The site to be covered mixes exposed hydrophobic side chains with charges of both signs. A helix presents aromatic rings among glutamates, a histidine and a lysine, and the strands beside it add aliphatic residues and more charge. An antibody has to cover this surface while making up for the water it strips from the polar groups.

The target is the UPF0102 protein KC909_00505 from Candidatus Dojkabacteria bacterium, possibly just one domain of it. All structures and binding changes described here are computed predictions, not experimental observations.

Target sequence: MNSREKGYKAESFAQEYLEHKGYKILEKNYCIRGGEIDIIAEVEKEIVFVEVKSLANEDTISLEETVTEKKTKSLIRASKHWLKTQNFDNIDWRIDFIGLILDNGKIKKLKHLQNAIY

Starting antibody Fv: VH: QVQLVQSGAEVKKPGSSVKVSCKASGGSSNIFSVSWVRQAPGQGLEWMGGILIFLGDTNYAQKFQGRVTITADESTSTAYMELSSLRSEDTAVYYCARDPREPDPESGRYINALAIWGQGTTVTVSS VL: QSALTQPASVSASPGQSITISCTGTSSEVRNIKYVSWYQQHPGKAPKLLIFDVSYRLSGVSHRFSGSKSGNTASLTISGLQAEDEADYYCASKAKGPGQVFGTGTKVTVL

Here is the predicted structure of the unmutated complex.
Amino acid sequence: MNSREKGYKAESFAQEYLEHKGYKILEKNYCIRGGEIDIIAEVEKEIVFVEVKSLANEDTISLEETVTEKKTKSLIRASKHWLKTQNFDNIDWRIDFIGLILDNGKIKKLKHLQNAIY
Amino acid sequence: QVQLVQSGAEVKKPGSSVKVSCKASGGSSNIFSVSWVRQAPGQGLEWMGGILIFLGDTNYAQKFQGRVTITADESTSTAYMELSSLRSEDTAVYYCARDPREPDPESGRYINALAIWGQGTTVTVSS
Amino acid sequence: QSALTQPASVSASPGQSITISCTGTSSEVRNIKYVSWYQQHPGKAPKLLIFDVSYRLSGVSHRFSGSKSGNTASLTISGLQAEDEADYYCASKAKGPGQVFGTGTKVTVL
Repeated sequence: MNSREKGYKAESFAQEYLEHKGYKILEKNYCIRGGEIDIIAEVEKEIVFVEVKSLANEDTISLEETVTEKKTKSLIRASKHWLKTQNFDNIDWRIDFIGLILDNGKIKKLKHLQNAIY
Repeated sequence: QVQLVQSGAEVKKPGSSVKVSCKASGGSSNIFSVSWVRQAPGQGLEWMGGILIFLGDTNYAQKFQGRVTITADESTSTAYMELSSLRSEDTAVYYCARDPREPDPESGRYINALAIWGQGTTVTVSS
Repeated sequence: QSALTQPASVSASPGQSITISCTGTSSEVRNIKYVSWYQQHPGKAPKLLIFDVSYRLSGVSHRFSGSKSGNTASLTISGLQAEDEADYYCASKAKGPGQVFGTGTKVTVL
């Protein structure tokens, strides 16, 4: 499975995981000039922007090593832009990270770090 | 489109257990989650619990905690709901259901609701 | 008790409009924009009509509409027809990963 296929599978698994945990999926693959958000969801009146990554190995790559400072700025920009398009002033929001390890198209491990990107 | 096909009706005695299956077919072979909902005769709908099949992660309604066990077999895309220590009050139709994966074609919005339902499994508990 | 309350029954004549209310507590209504509506005929599985308060599922008659005001969501059936005689349930996500169904409303077409 190539990197693009792993990415699409990872987002699909992340969507199902979030729905199972009680999140409402609002939008996927939101793109603007200078940023993109993989999943936008809501739980308990909080908007949650989600970065999803396929991880190569559970033992060798920390989640902090997979999200750079540049990517963090890009995520914040896209998140704020989406909120503005919805006229969501003064709504609680956060950015979460979901990392998945895939083995031949099957999930080996899922990590969900809430409010991990700020 | 995904279809959910459930096992057949069951007649059980009080104190026994019942295990209902829900097999997903059609659409993607990676069917990921189902919820279980029951409805006693003349009564409303009641959510029992759900499972995320590919992780085996479960959630149960507090009312059923300790009596319901939801499991799955990812290789067959089948979920199971087992209810133990049956009482006459457990006589009901048991449904599996899930949200669809794809957005609604006309609105383009993701459907955060149970749009896909199994046909239901009648469980009768009588002595 | 369910956290989402509906009237037990509503009746009207063919061609009339009816409205079914679904009222929750403050904690339940913070998810009110995700309220869904289901129709259930006797012996059948529920059928989703409306999701996210007001969006009709593709293929559902435009006679069904949803709205909200404050802590109350509403389903309106206009041009009532015999086949609309059924039970109707609202639903919302609970706090956490569950669904909460409303108490149900039996619609009778006179």

Residues are numbered sequentially along each chain, not by an antibody scheme. Each round tests a mutation in the working design, the best one found up to that point.

The first round makes heavy-chain I31V in CDR-H1, where the isoleucine has no lasting contact with the target. The predicted verdict is beneficial, and V31 enters the working design. The valine has no lasting contact either, and light-chain P97 stops packing against target K21, so the contacts do not explain the gain.

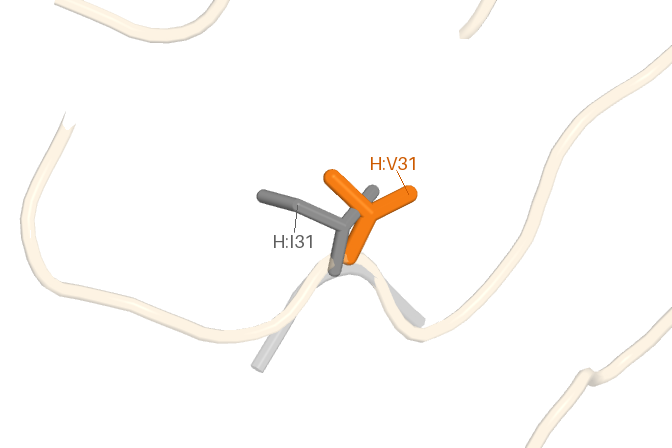
Heavy-chain I31V, with no target residue near enough to draw; close-ups show the old side chain in gray, the new one in orange and target residues in blue. Here and below, any dashes link polar atoms that lie close in one sampled model; some don't hold up in repeat predictions, and the text doesn't count them.

Heavy-chain G50H changes a CDR-H2 glycine that only grazes target H20. Here the mutation sharply lowers predicted binding, and G50 stays. The variant has no reliable pose on the target. Glycine may be what leaves room for H20 and the binder residues around it, space that an added ring would crowd.

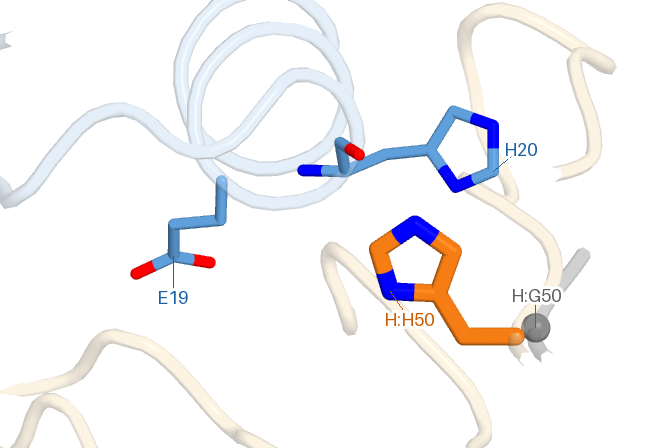
Heavy-chain G50H laid onto the earlier pose, with target E19 and H20.

Heavy-chain R101Q replaces a CDR-H3 arginine that forms a salt bridge with target E16 and a backbone hydrogen bond to target Q15. With R101Q, the modelled hold on the target loosens greatly, so the arginine is kept. No trustworthy pose emerges. Glutamine can still donate hydrogen bonds, but it is shorter and neutral, and probably cannot stand in for a cation beside E16.

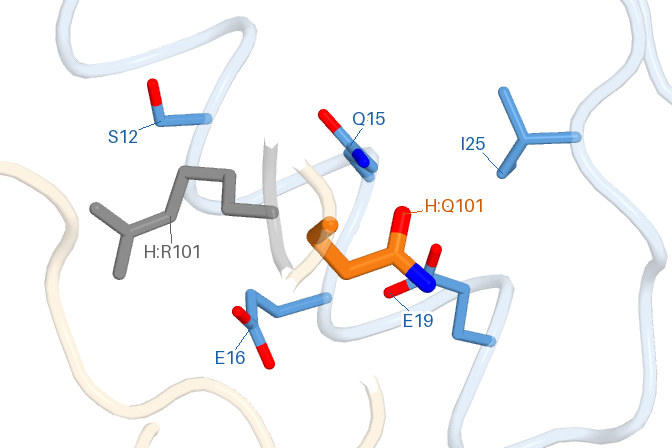
Heavy-chain R101Q laid onto the earlier pose, with target S12, Q15, E16, E19 and I25.

Next is heavy-chain D57L in CDR-H2. The aspartate lies against target H20, hydrogen-bonds to it through both backbone and side chain, and forms a salt bridge with target K21. The prediction places D57L far below the working design, and it is dropped. The model cannot position this variant with confidence. Leucine has a similar shape but no carboxylate, which suggests that this end of the helix needs a polar partner.

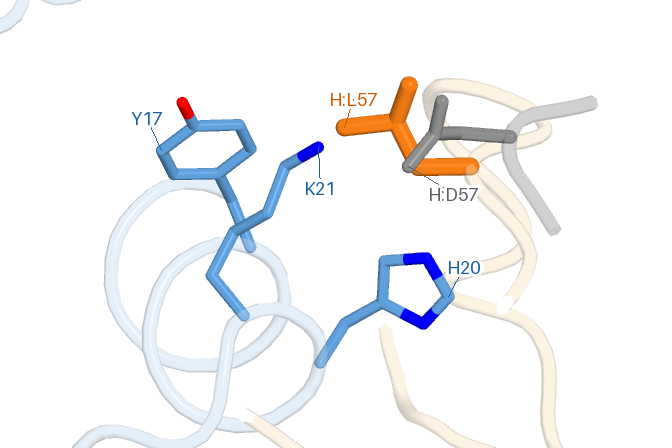
Heavy-chain D57L laid onto the earlier pose, with target Y17, H20 and K21.

Heavy-chain F32W enlarges a CDR-H1 ring that rests on target S12, F13 and E16. The mutation is predicted to destabilize the complex severely, and F32 remains. With no dependable pose, the reason is a guess: the phenyl ring may already fill its space against the helix, leaving none for an indole.

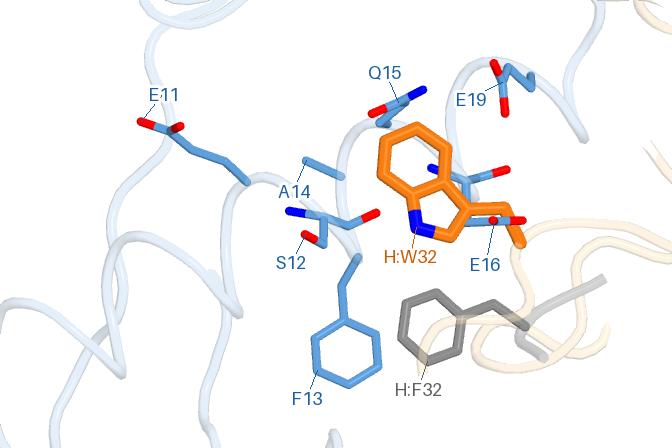
Heavy-chain F32W laid onto the earlier pose, with the target helix from E11 to E16, and E19.

Heavy-chain D99I changes a CDR-H3 aspartate that sits close to another negative charge, target E19. The computed verdict is strongly beneficial, and I99 joins V31 in the working design. The isoleucine packs against E19. Nearby, heavy-chain F32 and S33 gain backbone hydrogen bonds to target E16, and heavy-chain R101 settles against target S12. Removing the repulsion probably lets the loops seat better on the helix, while the glutamate's methylene groups offer a nonpolar surface. This mutation alone cannot separate the value of losing the charge from that of adding the packing.

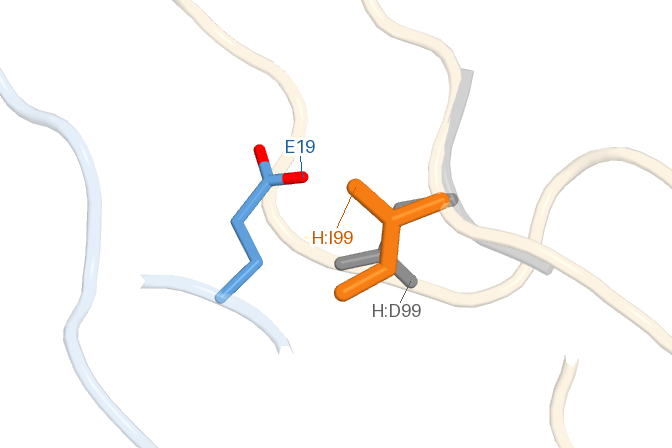
Heavy-chain D99I, with target E19.

Heavy-chain R101Q is now tried in the design carrying I99, where the arginine touches target S12 as well as bonding to Q15 and pairing with E16. Here it lowers predicted binding steeply and is again rejected. The antibody takes a different pose, in which Q101 makes a backbone hydrogen bond to target K9 and packs on target F13. The improvement at position 99 evidently does not make the arginine dispensable, and its salt bridge may help fix where the loop sits along the helix.

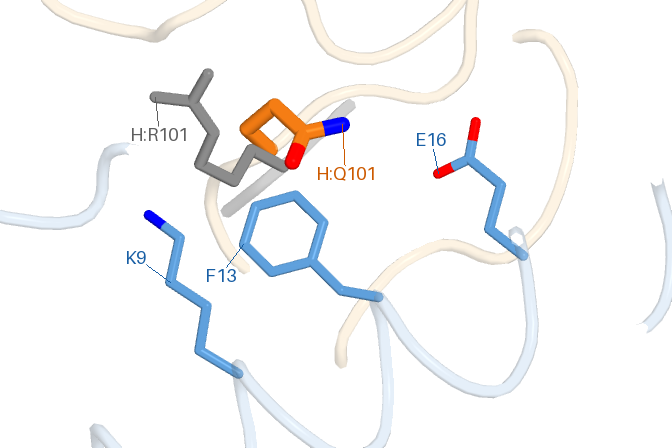
Heavy-chain R101Q with the old binder laid onto the new pose, showing target K9, F13 and E16.

Light-chain K93R swaps one cation for another in CDR-L3, where the lysine brushes target G22, Y23 and K24. With K93R, the predicted hold is essentially unchanged, and the working design keeps its lysine. The arginine packs against G22, while light-chain K95 loses contact with target E44. The charge is conserved, and these small shifts appear either to cancel or to matter little.

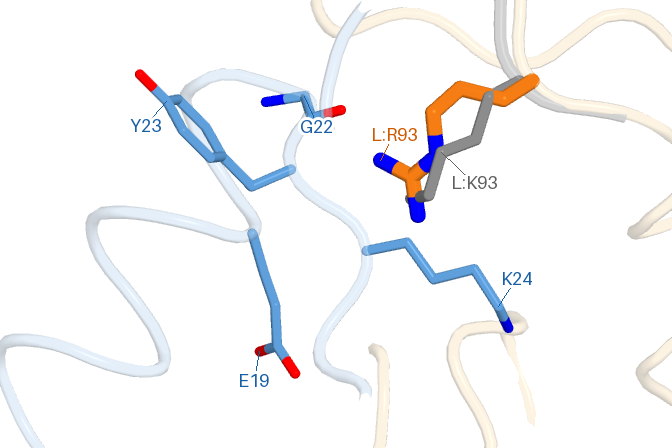
Light-chain K93R, with target E19, G22, Y23 and K24.

Heavy-chain T58A trims a CDR-H2 threonine in marginal contact with target H20. The prediction puts it about level with the working design, and it is not adopted. Alanine makes the same slight contact. The threonine side chain seems to contribute little, although it lies between heavy-chain D57 and N59, which both hydrogen-bond to H20.

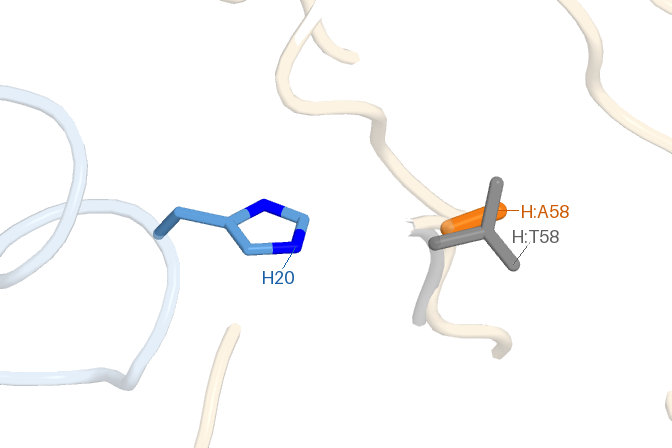
Heavy-chain T58A, with target H20.

Heavy-chain D57G removes the side chain that hydrogen-bonds to target H20 and pairs with target K21. In the model this greatly destabilizes the complex, so D57 is retained. Only the backbone hydrogen bond to H20 survives at this position. Packing is also lost between heavy-chain I99 and target E19, heavy-chain N112 and target I25, and light-chain K95 and target E44. Since both a bulky hydrophobe and no side chain at all fare badly, the missing carboxylate is the likeliest common cause.

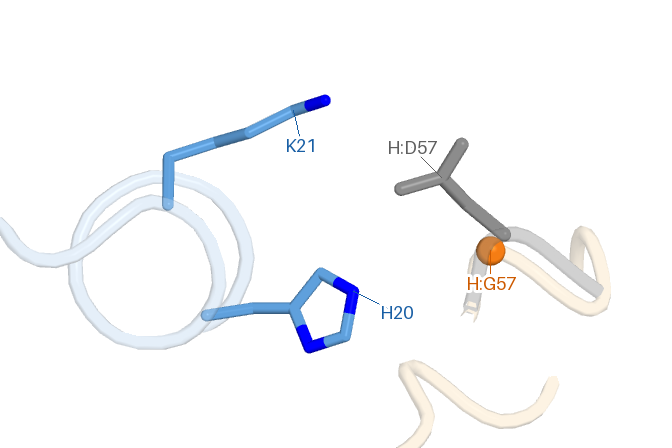
Heavy-chain D57G, with target H20 and K21.

Heavy-chain P100L replaces the CDR-H3 proline between I99 and R101, which only skims target Q15 and E19. The predicted verdict is strongly detrimental, and the proline stays. Leucine finds no persistent contact. Heavy-chain R101 trades its packing on target S12 for a hydrogen bond, light-chain K93 gains one to the backbone of target G22, and heavy-chain F32 loses its backbone bond to target E16. Proline restricts the backbone, so its likely role is to shape the loop that presents its neighbors.

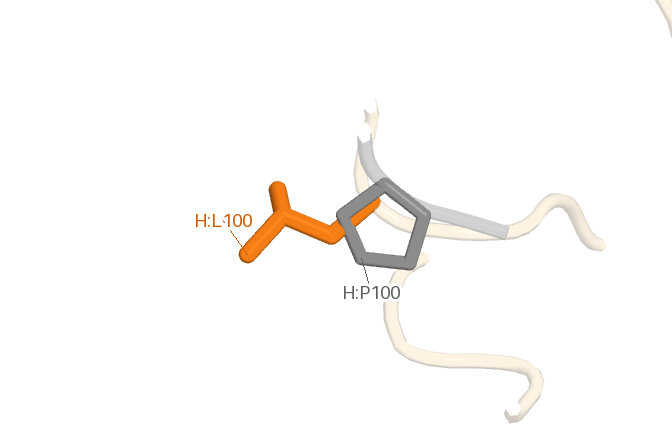
Heavy-chain P100L, with no target residue near enough to draw.

Light-chain N31S shortens a CDR-L1 asparagine that lightly touches target K45. Here the mutation keeps predicted binding about steady, and it is not carried forward. Serine makes no regular contact. Light-chain K93 picks up a hydrogen bond to the backbone of target G22, and light-chain K95 lets go of target E44. Position 31 appears too peripheral for this change to count.

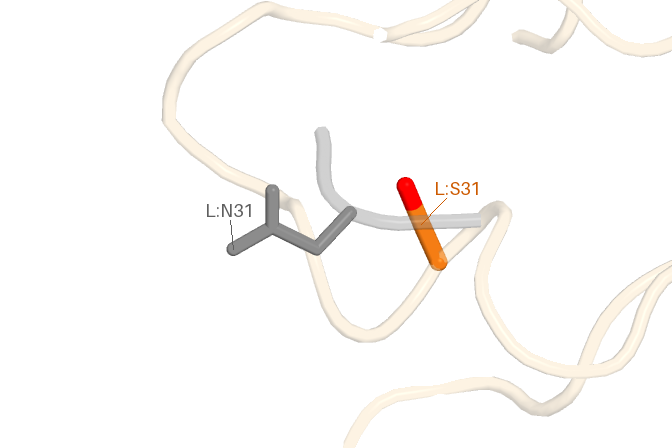
Light-chain N31S with the old binder laid onto the new pose and no target residue near enough to draw.

Light-chain Y34V changes a CDR-L1 tyrosine that lies on target K24 and E42 and hydrogen-bonds to E42. With Y34V, the computed hold loosens drastically, and the tyrosine is kept. The variant yields no convincing pose. Valine lacks both the ring that covers these long side chains and the hydroxyl that can reach the carboxylate, and either loss could be responsible.

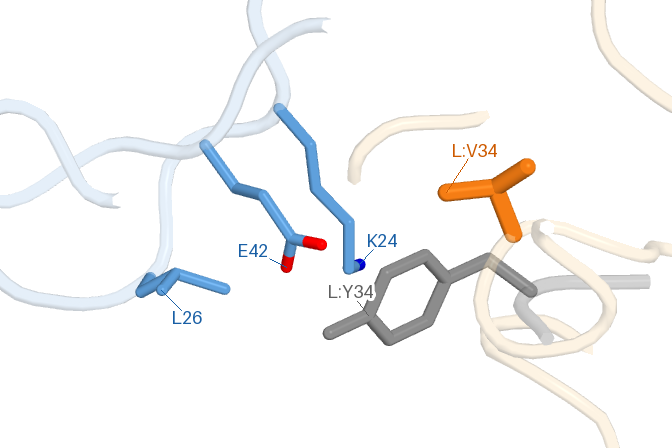
Light-chain Y34V laid onto the earlier pose, with target K24, L26 and E42.

Heavy-chain L55W enlarges a CDR-H2 leucine set against target F13, I107 and L110, a hydrophobic patch where helix meets strand. The prediction places it below the working design, and L55 remains. Tryptophan keeps I107 and L110 and reaches target K109, but gives up F13. The leucine probably fits between helix and strand, whereas the larger ring lies along the strand alone.

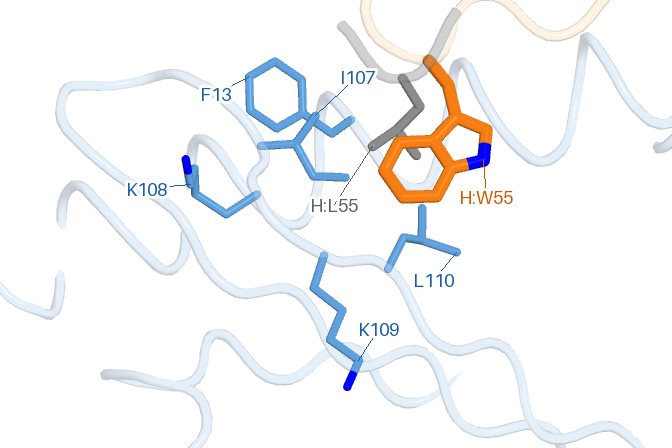
Heavy-chain L55W, with target F13, I107, K108, K109 and L110.

Heavy-chain N112F replaces a CDR-H3 asparagine that packs on target K24 and I25 and hydrogen-bonds to the I25 backbone. The predicted stability of the complex is about unchanged, and N112 stays. Phenylalanine gives up I25 and packs on target Y23 and K24, while light-chain K93 gains a salt bridge to target E44. Heavy-chain F32 loses its backbone bond to target E16, heavy-chain I99 its packing on target E19, and light-chain K95 its packing on E44. The gains plausibly offset the losses.

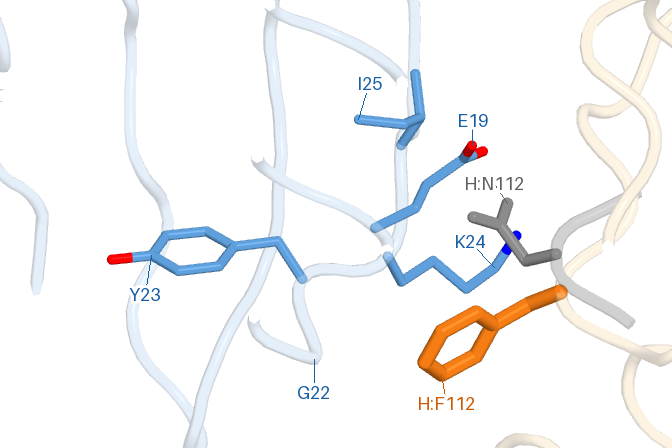
Heavy-chain N112F, with target E19, G22, Y23, K24 and I25.

Heavy-chain R98A truncates the other CDR-H3 arginine that forms a salt bridge with target E16. The modelled verdict is heavily detrimental, and R98 is retained. No credible pose is found. Heavy-chain R101 apparently cannot compensate, though an arginine at the base of this loop may also support its shape.

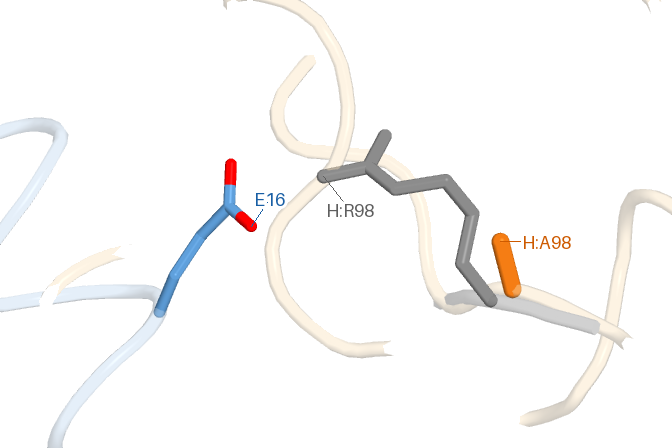
Heavy-chain R98A laid onto the earlier pose, with target E16.

Heavy-chain R101Y puts an aromatic residue in place of the arginine that contacts target S12, Q15 and E16. Here predicted binding falls a long way, and the arginine stays. Tyrosine packs on S12 and Q15, keeps the backbone bond to Q15 and adds a hydrogen bond to target K28, while heavy-chain F54 gains target L110. However, the salt bridge is gone, heavy-chain F32 loses its packing on S12 and its backbone bond to E16, and heavy-chain I99 leaves target E19. Glutamine and tyrosine both lack the positive charge, which is the simplest explanation for their shared penalty.

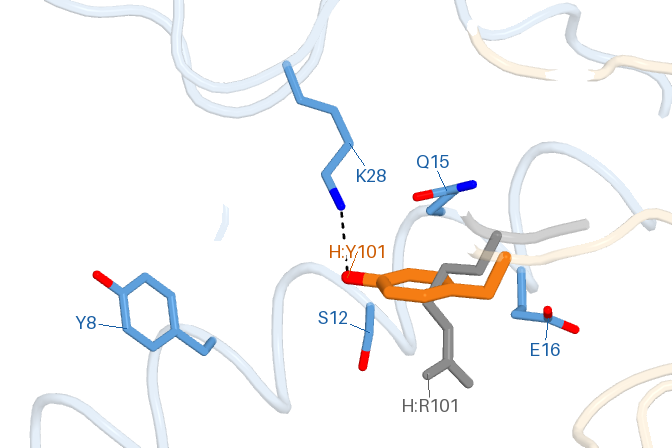
Heavy-chain R101Y, with target Y8, S12, Q15, E16 and K28.

The best design overall carries heavy-chain I31V and D99I with an unchanged light chain. It is predicted to bind far better than the starting antibody, and its interface is modelled with confidence.

Final antibody Fv: VH: QVQLVQSGAEVKKPGSSVKVSCKASGGSSNVFSVSWVRQAPGQGLEWMGGILIFLGDTNYAQKFQGRVTITADESTSTAYMELSSLRSEDTAVYYCARIPREPDPESGRYINALAIWGQGTTVTVSS VL: QSALTQPASVSASPGQSITISCTGTSSEVRNIKYVSWYQQHPGKAPKLLIFDVSYRLSGVSHRFSGSKSGNTASLTISGLQAEDEADYYCASKAKGPGQVFGTGTKVTVL

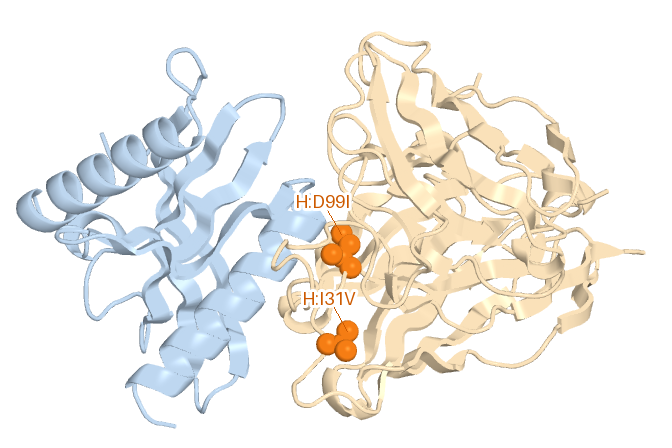
The whole final complex, with the target in pale blue, the binder in pale orange and the side chains that differ from the start as orange spheres.

Above all, the predictions favor a binder that matches the charges of the target helix. Target E16 wants the arginines at heavy-chain 98 and 101, and target H20 and K21 want the aspartate at heavy-chain 57. Beside target E19, an uncharged isoleucine at heavy-chain 99 is much preferred to an acid. On the strands, target K24 and E42 favor the tyrosine at light-chain 34.

Around target F13, I107 and L110, the predictions favor hydrophobic side chains that fit: phenylalanine at heavy-chain 32 and leucine at 55, neither enlarged to tryptophan. They also favor keeping heavy-chain G50 and P100, which hardly touch the target, and valine at heavy-chain 31 for reasons the contacts do not reveal. Heavy-chain 58 and 112 and light-chain 31 and 93 tolerate the substitutions tried, without gain. The things to avoid are an acid next to E19, extra bulk against the helix, and any trade of the salt bridges to E16 or K21 for neutral contacts.